# Side-chain replacements in a minibinder against a nucleotidyltransferase substrate binding protein

The binder covers a mostly helical surface of a nucleotidyltransferase substrate binding protein from Bacteroidota, where nonpolar side chains lie among charged ones. It is a 66-residue minibinder, with two helices joined by an acidic loop. All structures and changes in binding described here come from computation, not from laboratory measurement.

Target sequence: MENEDIRWVQRFNNFNKALNSLGVAIEEFREDENDEIVKVGMIKFFEMTYELAWNTMKDYYENQGETGIQGSKDAIKLSFTRGLITDAQKWFDMVDSRKLSVHTYDEDTANEVAKDIVDTYYNLFIQLQTRLQLEKLSS

Starting binder sequence: MKDRDKEKDKSDKKDKEKKARKRFFKLGKKLLKGFGKDNDDGDDPEIMEMLKELLEFLEEKVEKKK

The two are predicted to dock like this:
Amino acid sequence: MENEDIRWVQRFNNFNKALNSLGVAIEEFREDENDEIVKVGMIKFFEMTYELAWNTMKDYYENQGETGIQGSKDAIKLSFTRGLITDAQKWFDMVDSRKLSVHTYDEDTANEVAKDIVDTYYNLFIQLQTRLQLEKLSS
Amino acid sequence: MKDRDKEKDKSDKKDKEKKARKRFFKLGKKLLKGFGKDNDDGDDPEIMEMLKELLEFLEEKVEKKK
């Protein structure tokens, strides 16, 4: 069966591209954490990567016949229940950080989100990528 | 602290931010090309809009010299 024609695999490819860009943005941020443009840009790449991540989860389970996945929390909960991810609370913290990211004009909010991206969320995306890559190879 | 030292530090910060904007603009353009590579069903118009908004933000500062 041609894996590249499957919807979740197509979205997973875009997730991988966004995650690569986020990784580069994180390295730029580490070089100068006081650069507001770098910080805002990194957060924007995080937002895009986050949206692709949970939509890939959604597409993955819809390909298996699931219905009723109506948002990021549904996708994360099902992914935890089925063993696609392990750190459910950290993913739910990410949902909250995604909501906060629209307020990056507030420096304290931007700093909090940026710190959590670097310290925690990037690794969650990498773990998801590794797990989904195994699923892609085994299908 | 001398006023001259303050002005020099501000000018150096502007130069670093300008260079960072160019690098991030290039990074965003690369991602945009990757997303728009074909006409598959995996198109994400919300993500494309978010990326275009980021590029417009970065371009505004990069293109203005005065």
């Amino acid at each position: 069966m041609e894996n590249e024609d499957i919807r979740w695999v197509q979205r997973f490819n875009n997730f991988n591209k966004a995650l690569n860009s986020l990784g580069v943005a994180i390295e730029e941020f580490r070089e100068d954490e006081n650069d507001e443009i770098v910080k805002v840009g990194m957060i924007k790449f995080f937002e895009m990567t986050y949206e692709l991540a949970w939509n890939t989860m959604k597409d993955y389970y819809e390909n298996q016949g699931e219905t009723g996945i109506q948002g990021s929390k549904d996708a994360i909960k099902l992914s935890f229940t089925r063993g696609l991810i392990t750190d459910a609370q950290k993913w739910f913290d990410m949902v909250d950080s995604r909501k906060l990211s629209v307020h990056t004009y507030d420096e304290d909010t931007a700093n909090e989100v940026a710190k959590d991206i670097v310290d925690t969320y990037y690794n969650l995306f990498i773990q998801l990528q590794t797990r989904l890559q195994l699923e892609k190879l085994s299908s | 602290m001398k006023d001259r030292d303050k002005e020099k530090d501000k000018s150096d910060k502007k130069d670093k931010e300008k260079k960072a904007r160019k690098r991030f603009f290039k990074l965003g353009k690369k991602l945009l090309k990757g997303f728009g590579k074909d006409n598959d069903d995996g198109d994400d118009p919300e993500i494309m809009e978010m990326l275009k908004e980021l590029l417009e933000f970065l371009e505004e500062k990069v293109e203005k010299k005065k």

Each trial makes replacements in the incumbent, the best binder so far, and is compared with it.

## Trial 1: L to E at position 31 and D to N at position 40

With these replacements, predicted affinity decreases sharply. In the first helix, binder L31 rests against target K17, A18 and F45. E31 stays beside K17 and hydrogen-bonds to target S21, but leaves A18 and F45. Loop position 40 only grazes target Q10 in either form. Lost nonpolar contact is a plausible cause, though the replacements are not separated.

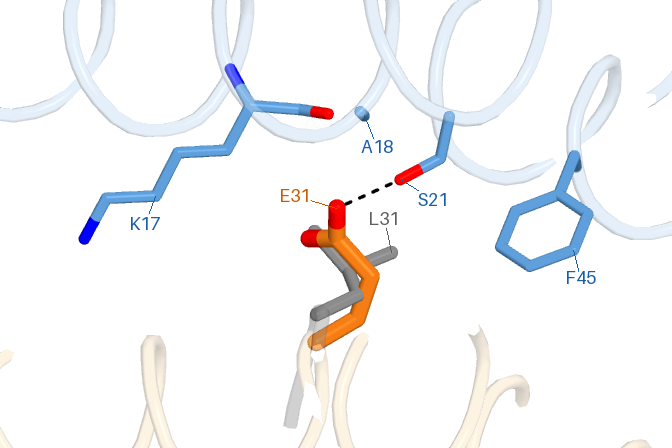
L to E at position 31 beside target K17, A18, S21 and F45, with the old side chain gray, the new one orange and target residues blue. These views use one predicted model apiece and draw its polar contacts as dashes; the description keeps to bonds found in a majority of the models.

## Trial 2: L to A at position 51

Predicted affinity is essentially unchanged, and the starting design remains the incumbent. Binder L51, in the second helix, lies against target M48, which alanine scarcely reaches. Binder L31 now contacts M48, perhaps compensating for the shorter side chain.

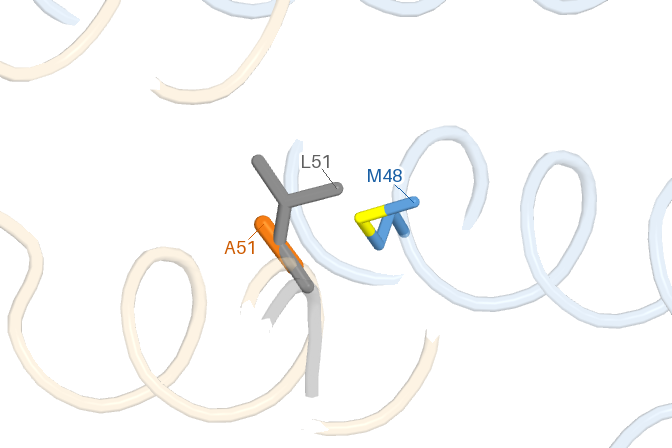
L to A at position 51, with target M48.

## Trial 3: R to Y at position 21

This variant is expected to be a weaker binder. Binder R21, in the first helix, leans on target I37. Tyrosine keeps that contact, adds target D35 and V38, and hydrogen-bonds to D35. The added contacts do not explain the decline, which may reflect the removal of positive charge near acidic D35.

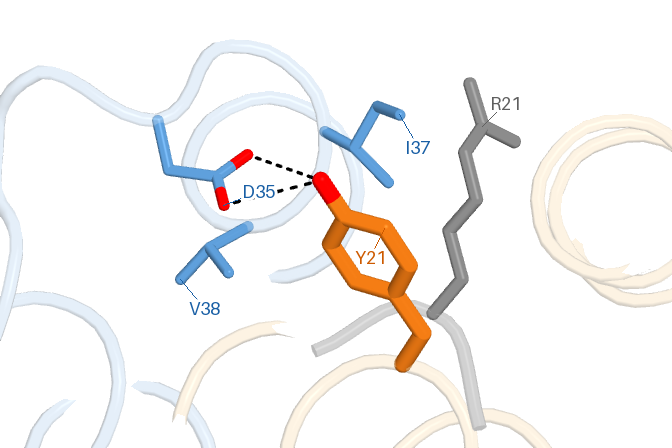
R to Y at position 21, with target D35, I37 and V38.

## Trial 4: L to H at position 31 and F to W at position 57

The pair is computed to be strongly unfavorable. In the incumbent, binder L31 meets target K17, A18 and F45, while binder F57, in the second helix, meets target I37. The variant cannot be placed reliably on the target, so its contacts are unknown, and this trial cannot apportion the loss.

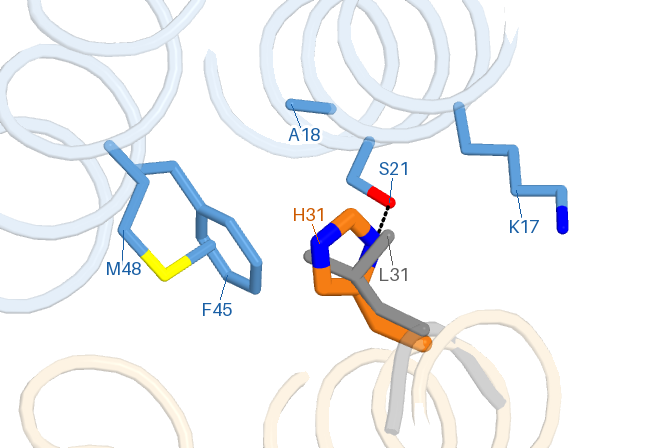
L to H at position 31, with target K17, A18, S21, F45 and M48.

## Trial 5: D to S at position 40

The replacement is computed to be neutral and is not kept. Binder D40 only brushes target Q10, and serine finds no lasting partner. Binder D43 gains a salt bridge to target R7 without evident benefit. The tolerance of position 40 points toward position 31 as the source of the loss in trial 1.

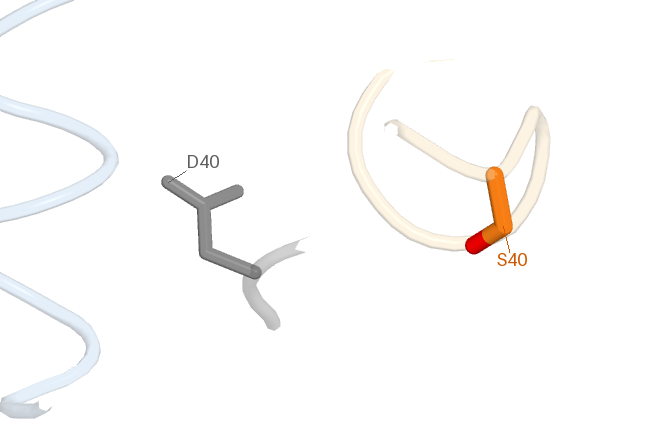
D to S at position 40, with the old binder laid onto the new pose and no target residue near enough to draw.

## Trial 6: D to S at position 44

Predicted affinity decreases. Binder D44, in the loop, forms a salt bridge with target R11, whereas the short, uncharged serine makes only marginal contact. Unlike the charge at position 40, this one appears to contribute.

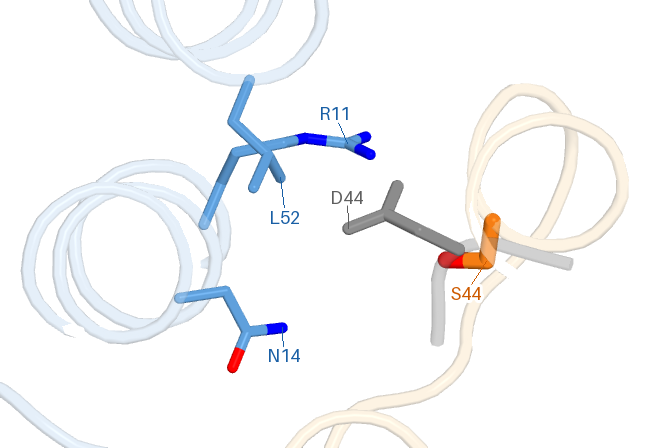
D to S at position 44, with target R11, N14 and L52.

## Trial 7: F to Y at position 35

The result is expected to be a much weaker binder. Binder F35, in the first helix, contacts target N14 and L52, and tyrosine retains only N14. The added hydroxyl may be hard to accommodate near nonpolar L52. A new salt bridge from binder D43 to target R7 does not make up the loss.

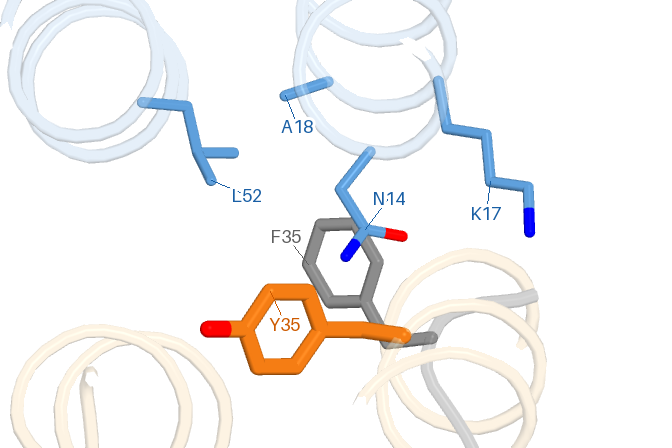
F to Y at position 35, with target N14, K17, A18 and L52.

## Trial 8: A to V at position 20 and F to Y at position 35

Together these are computed to be unfavorable. Y35 again lacks contact with target L52, and binder G34 loses its backbone hydrogen bond to target K17. In the first helix, binder A20 only skims target D35 and V38, while valine settles against target E28 and V38. The decline is smaller than with Y35 alone, so valine may offset part of it.

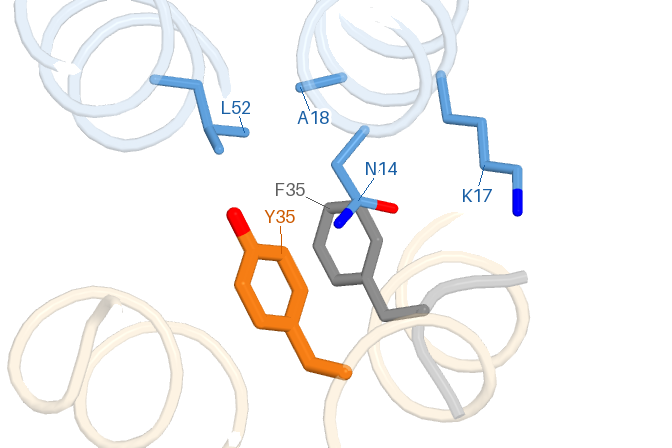
F to Y at position 35 in the double variant, with target N14, K17, A18 and L52.

## Trial 9: I to V at position 47

Predicted affinity increases, and this variant becomes the incumbent. Binder I47, in the second helix, contacts target M48, E51 and L52, and valine keeps the same partners, so the contacts do not explain the gain. Being one carbon smaller but still branched and nonpolar, valine may simply fit more easily.

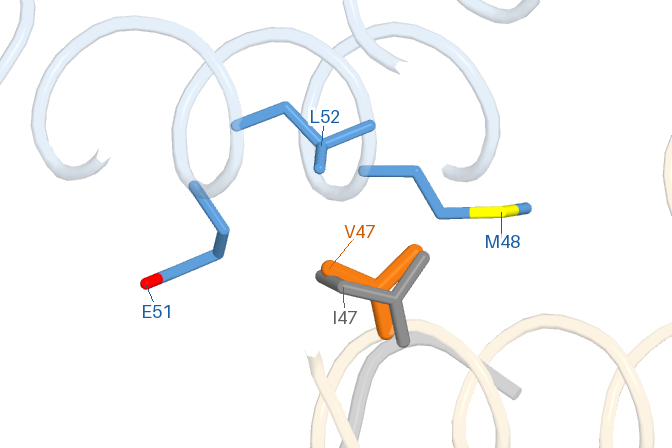
I to V at position 47, with target M48, E51 and L52.

## Trial 10: L to K at position 51

Relative to the new incumbent, the replacement is computed to be highly unfavorable. Lysine gives up leucine's contact with target M48 and finds no stable alternative. The neighbors rearrange, with binder V47 leaving M48 as binder F35 and L54 reach it. Because alanine is tolerated here, the likely problem is a long, charged side chain in a nonpolar region, more than the absence of leucine.

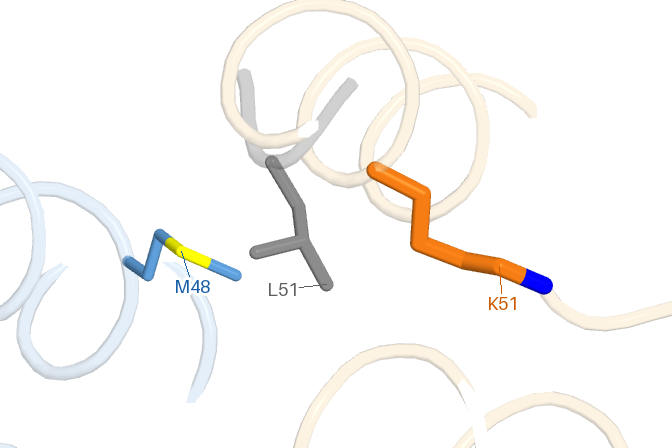
L to K at position 51, with target M48.

## Trial 11: L to H at position 31

Predicted affinity decreases steeply. Binder L31 normally lies against target K17, A18 and F45, but with histidine no dependable bound arrangement emerges. Histidine alone therefore suffices for a loss like that in trial 4, leaving the effect of W57 unknown. Both histidine and glutamate are polar, which suggests that this site needs a nonpolar side chain.

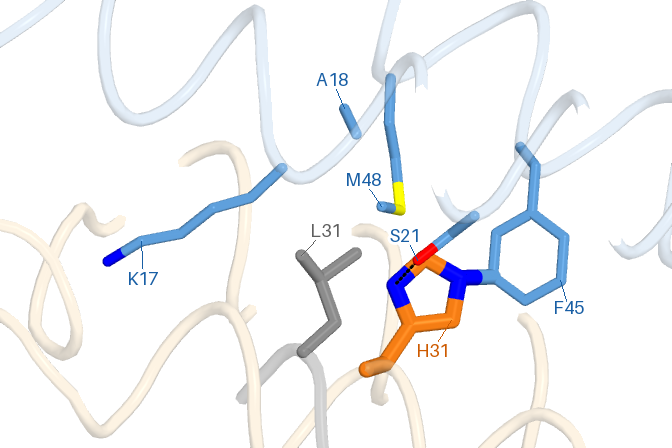
L to H at position 31 as a single replacement, with target K17, A18, S21, F45 and M48.

## Trial 12: L to I at position 27 and D to R at position 44

The double variant is expected to be a weaker binder. In the first helix, isoleucine preserves binder L27's contacts with target S21, V24 and F45. In the incumbent, binder D44 touches target L52 and pairs with target R11, while arginine only grazes target R11 and N14. The lost salt bridge is the likelier cause, consistent with trial 6, although I27 is not tested alone.

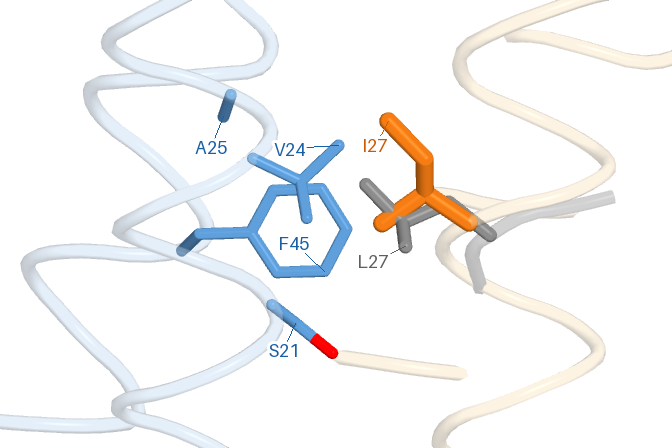
L to I at position 27, with target S21, V24, A25 and F45.

## Trial 13: F to V at position 24 and D to S at position 38

The pair is computed to be favorable, and both replacements join V47 in the incumbent. In the first helix, binder F24 spans target A25, E28, V38, G41 and F45, whereas valine touches only V38. In the loop, serine gives up binder D38's salt bridge to target K17.

Elsewhere, binder R23 gains contact with target V24, binder L54 with target M48, and binder K61 with target I37. Removing the bulky ring may let the helices seat better, but neither replacement can be credited separately.

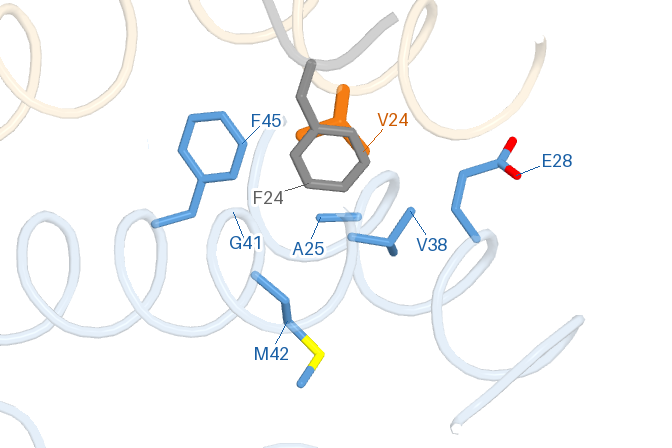
F to V at position 24, with target A25, E28, V38, G41, M42 and F45.

## Trial 14: E to R at position 17 and G to Q at position 34

Predicted affinity stays about level, and the incumbent is retained. Binder E17, in the first helix, sits near the similarly charged target D32 and D35. Arginine contacts both, forming a salt bridge to D32 and a hydrogen bond to the backbone of target N34. Glutamine replaces binder G34's backbone hydrogen bond to target K17 with packing contact, and binder E53 gains a salt bridge to target K44. The effects may cancel, or each may be small.

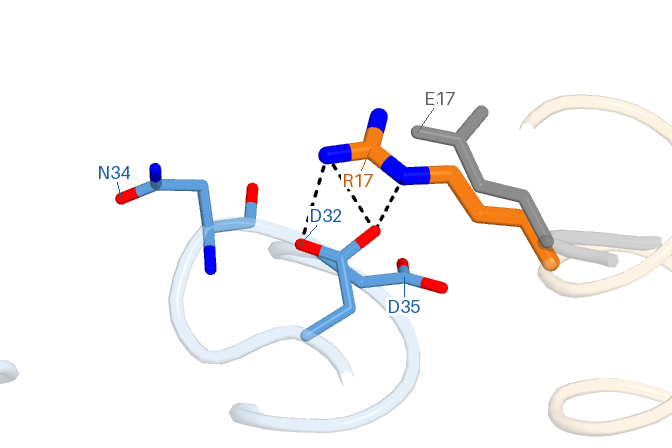
E to R at position 17, with target D32, N34 and D35.

## Trial 15: E to Y at position 46

This variant is expected to bind about as well as the incumbent and is not adopted. Tyrosine removes the negative charge of binder E46, in the second helix, from beside target E51, lies against that residue and hydrogen-bonds to target R98. Binder M50 loses its own contact with target E51, possibly offsetting these gains.

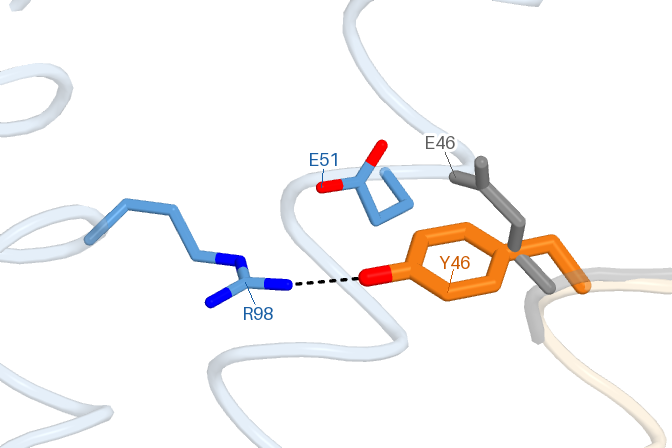
E to Y at position 46, with target E51 and R98.

## Trial 16: K to R at position 16 and K to E at position 30

The replacements are computed to be neutral and are not carried forward. Neither of these first-helix positions holds a persistent target contact before or after, which probably explains why even a charge reversal is tolerated. Binder L27 loses contact with target A25 at no evident cost.

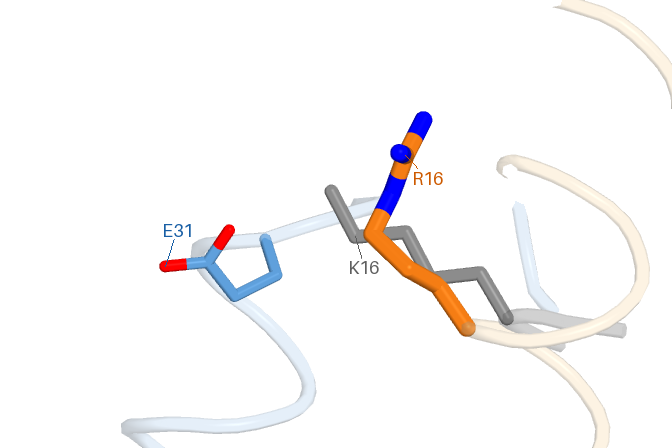
K to R at position 16, with target E31.

## The resulting design

The best design is the incumbent from trial 13, carrying F to V at position 24, D to S at position 38 and I to V at position 47. Its interface is modelled with confidence, and it is expected to be a much stronger binder than the starting design.

Final binder sequence: MKDRDKEKDKSDKKDKEKKARKRVFKLGKKLLKGFGKSNDDGDDPEVMEMLKELLEFLEEKVEKKK

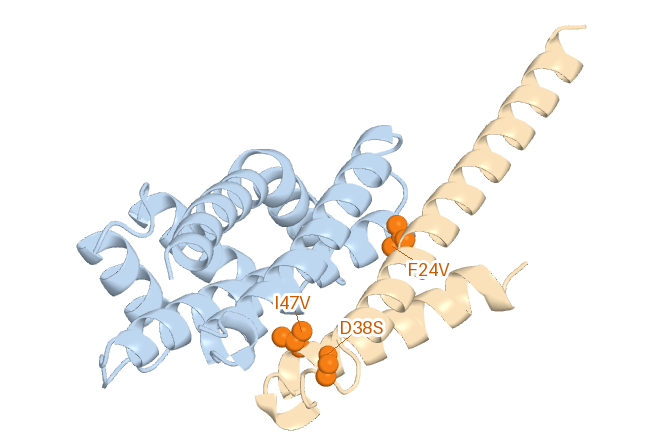
The whole final complex, with the target pale blue, the binder pale orange and side chains that differ from the start as orange spheres.

## What the target wants from a binder

The predictions favor nonpolar side chains over the target's A18, F45, M48 and L52. Binder L27 and L31 cover F45, while V47, M50, L51 and L54 surround M48, and F57 reaches target I37 and V40. Position 31 is best left as leucine and position 35 as phenylalanine. Position 51 accepts leucine or alanine. Modest size is favored too, with valine at 47 and, in combination with serine at 38, valine at 24.

Among charged residues, the predictions favor binder D44 opposite target R11 and binder R21 near target D35. Binder R23 also pairs with target E27 and E28, though it is never varied. Positions 16, 30 and 40 tolerate the changes tried, and new polar interactions from positions 17 and 46 bring no net predicted gain in the variants tested.

The predictions argue against polar side chains at 31, lysine at 51, tyrosine at 21 or 35, and loss of the acid at 44. On this surface, how well a side chain fits appears to matter more than how many contacts it makes.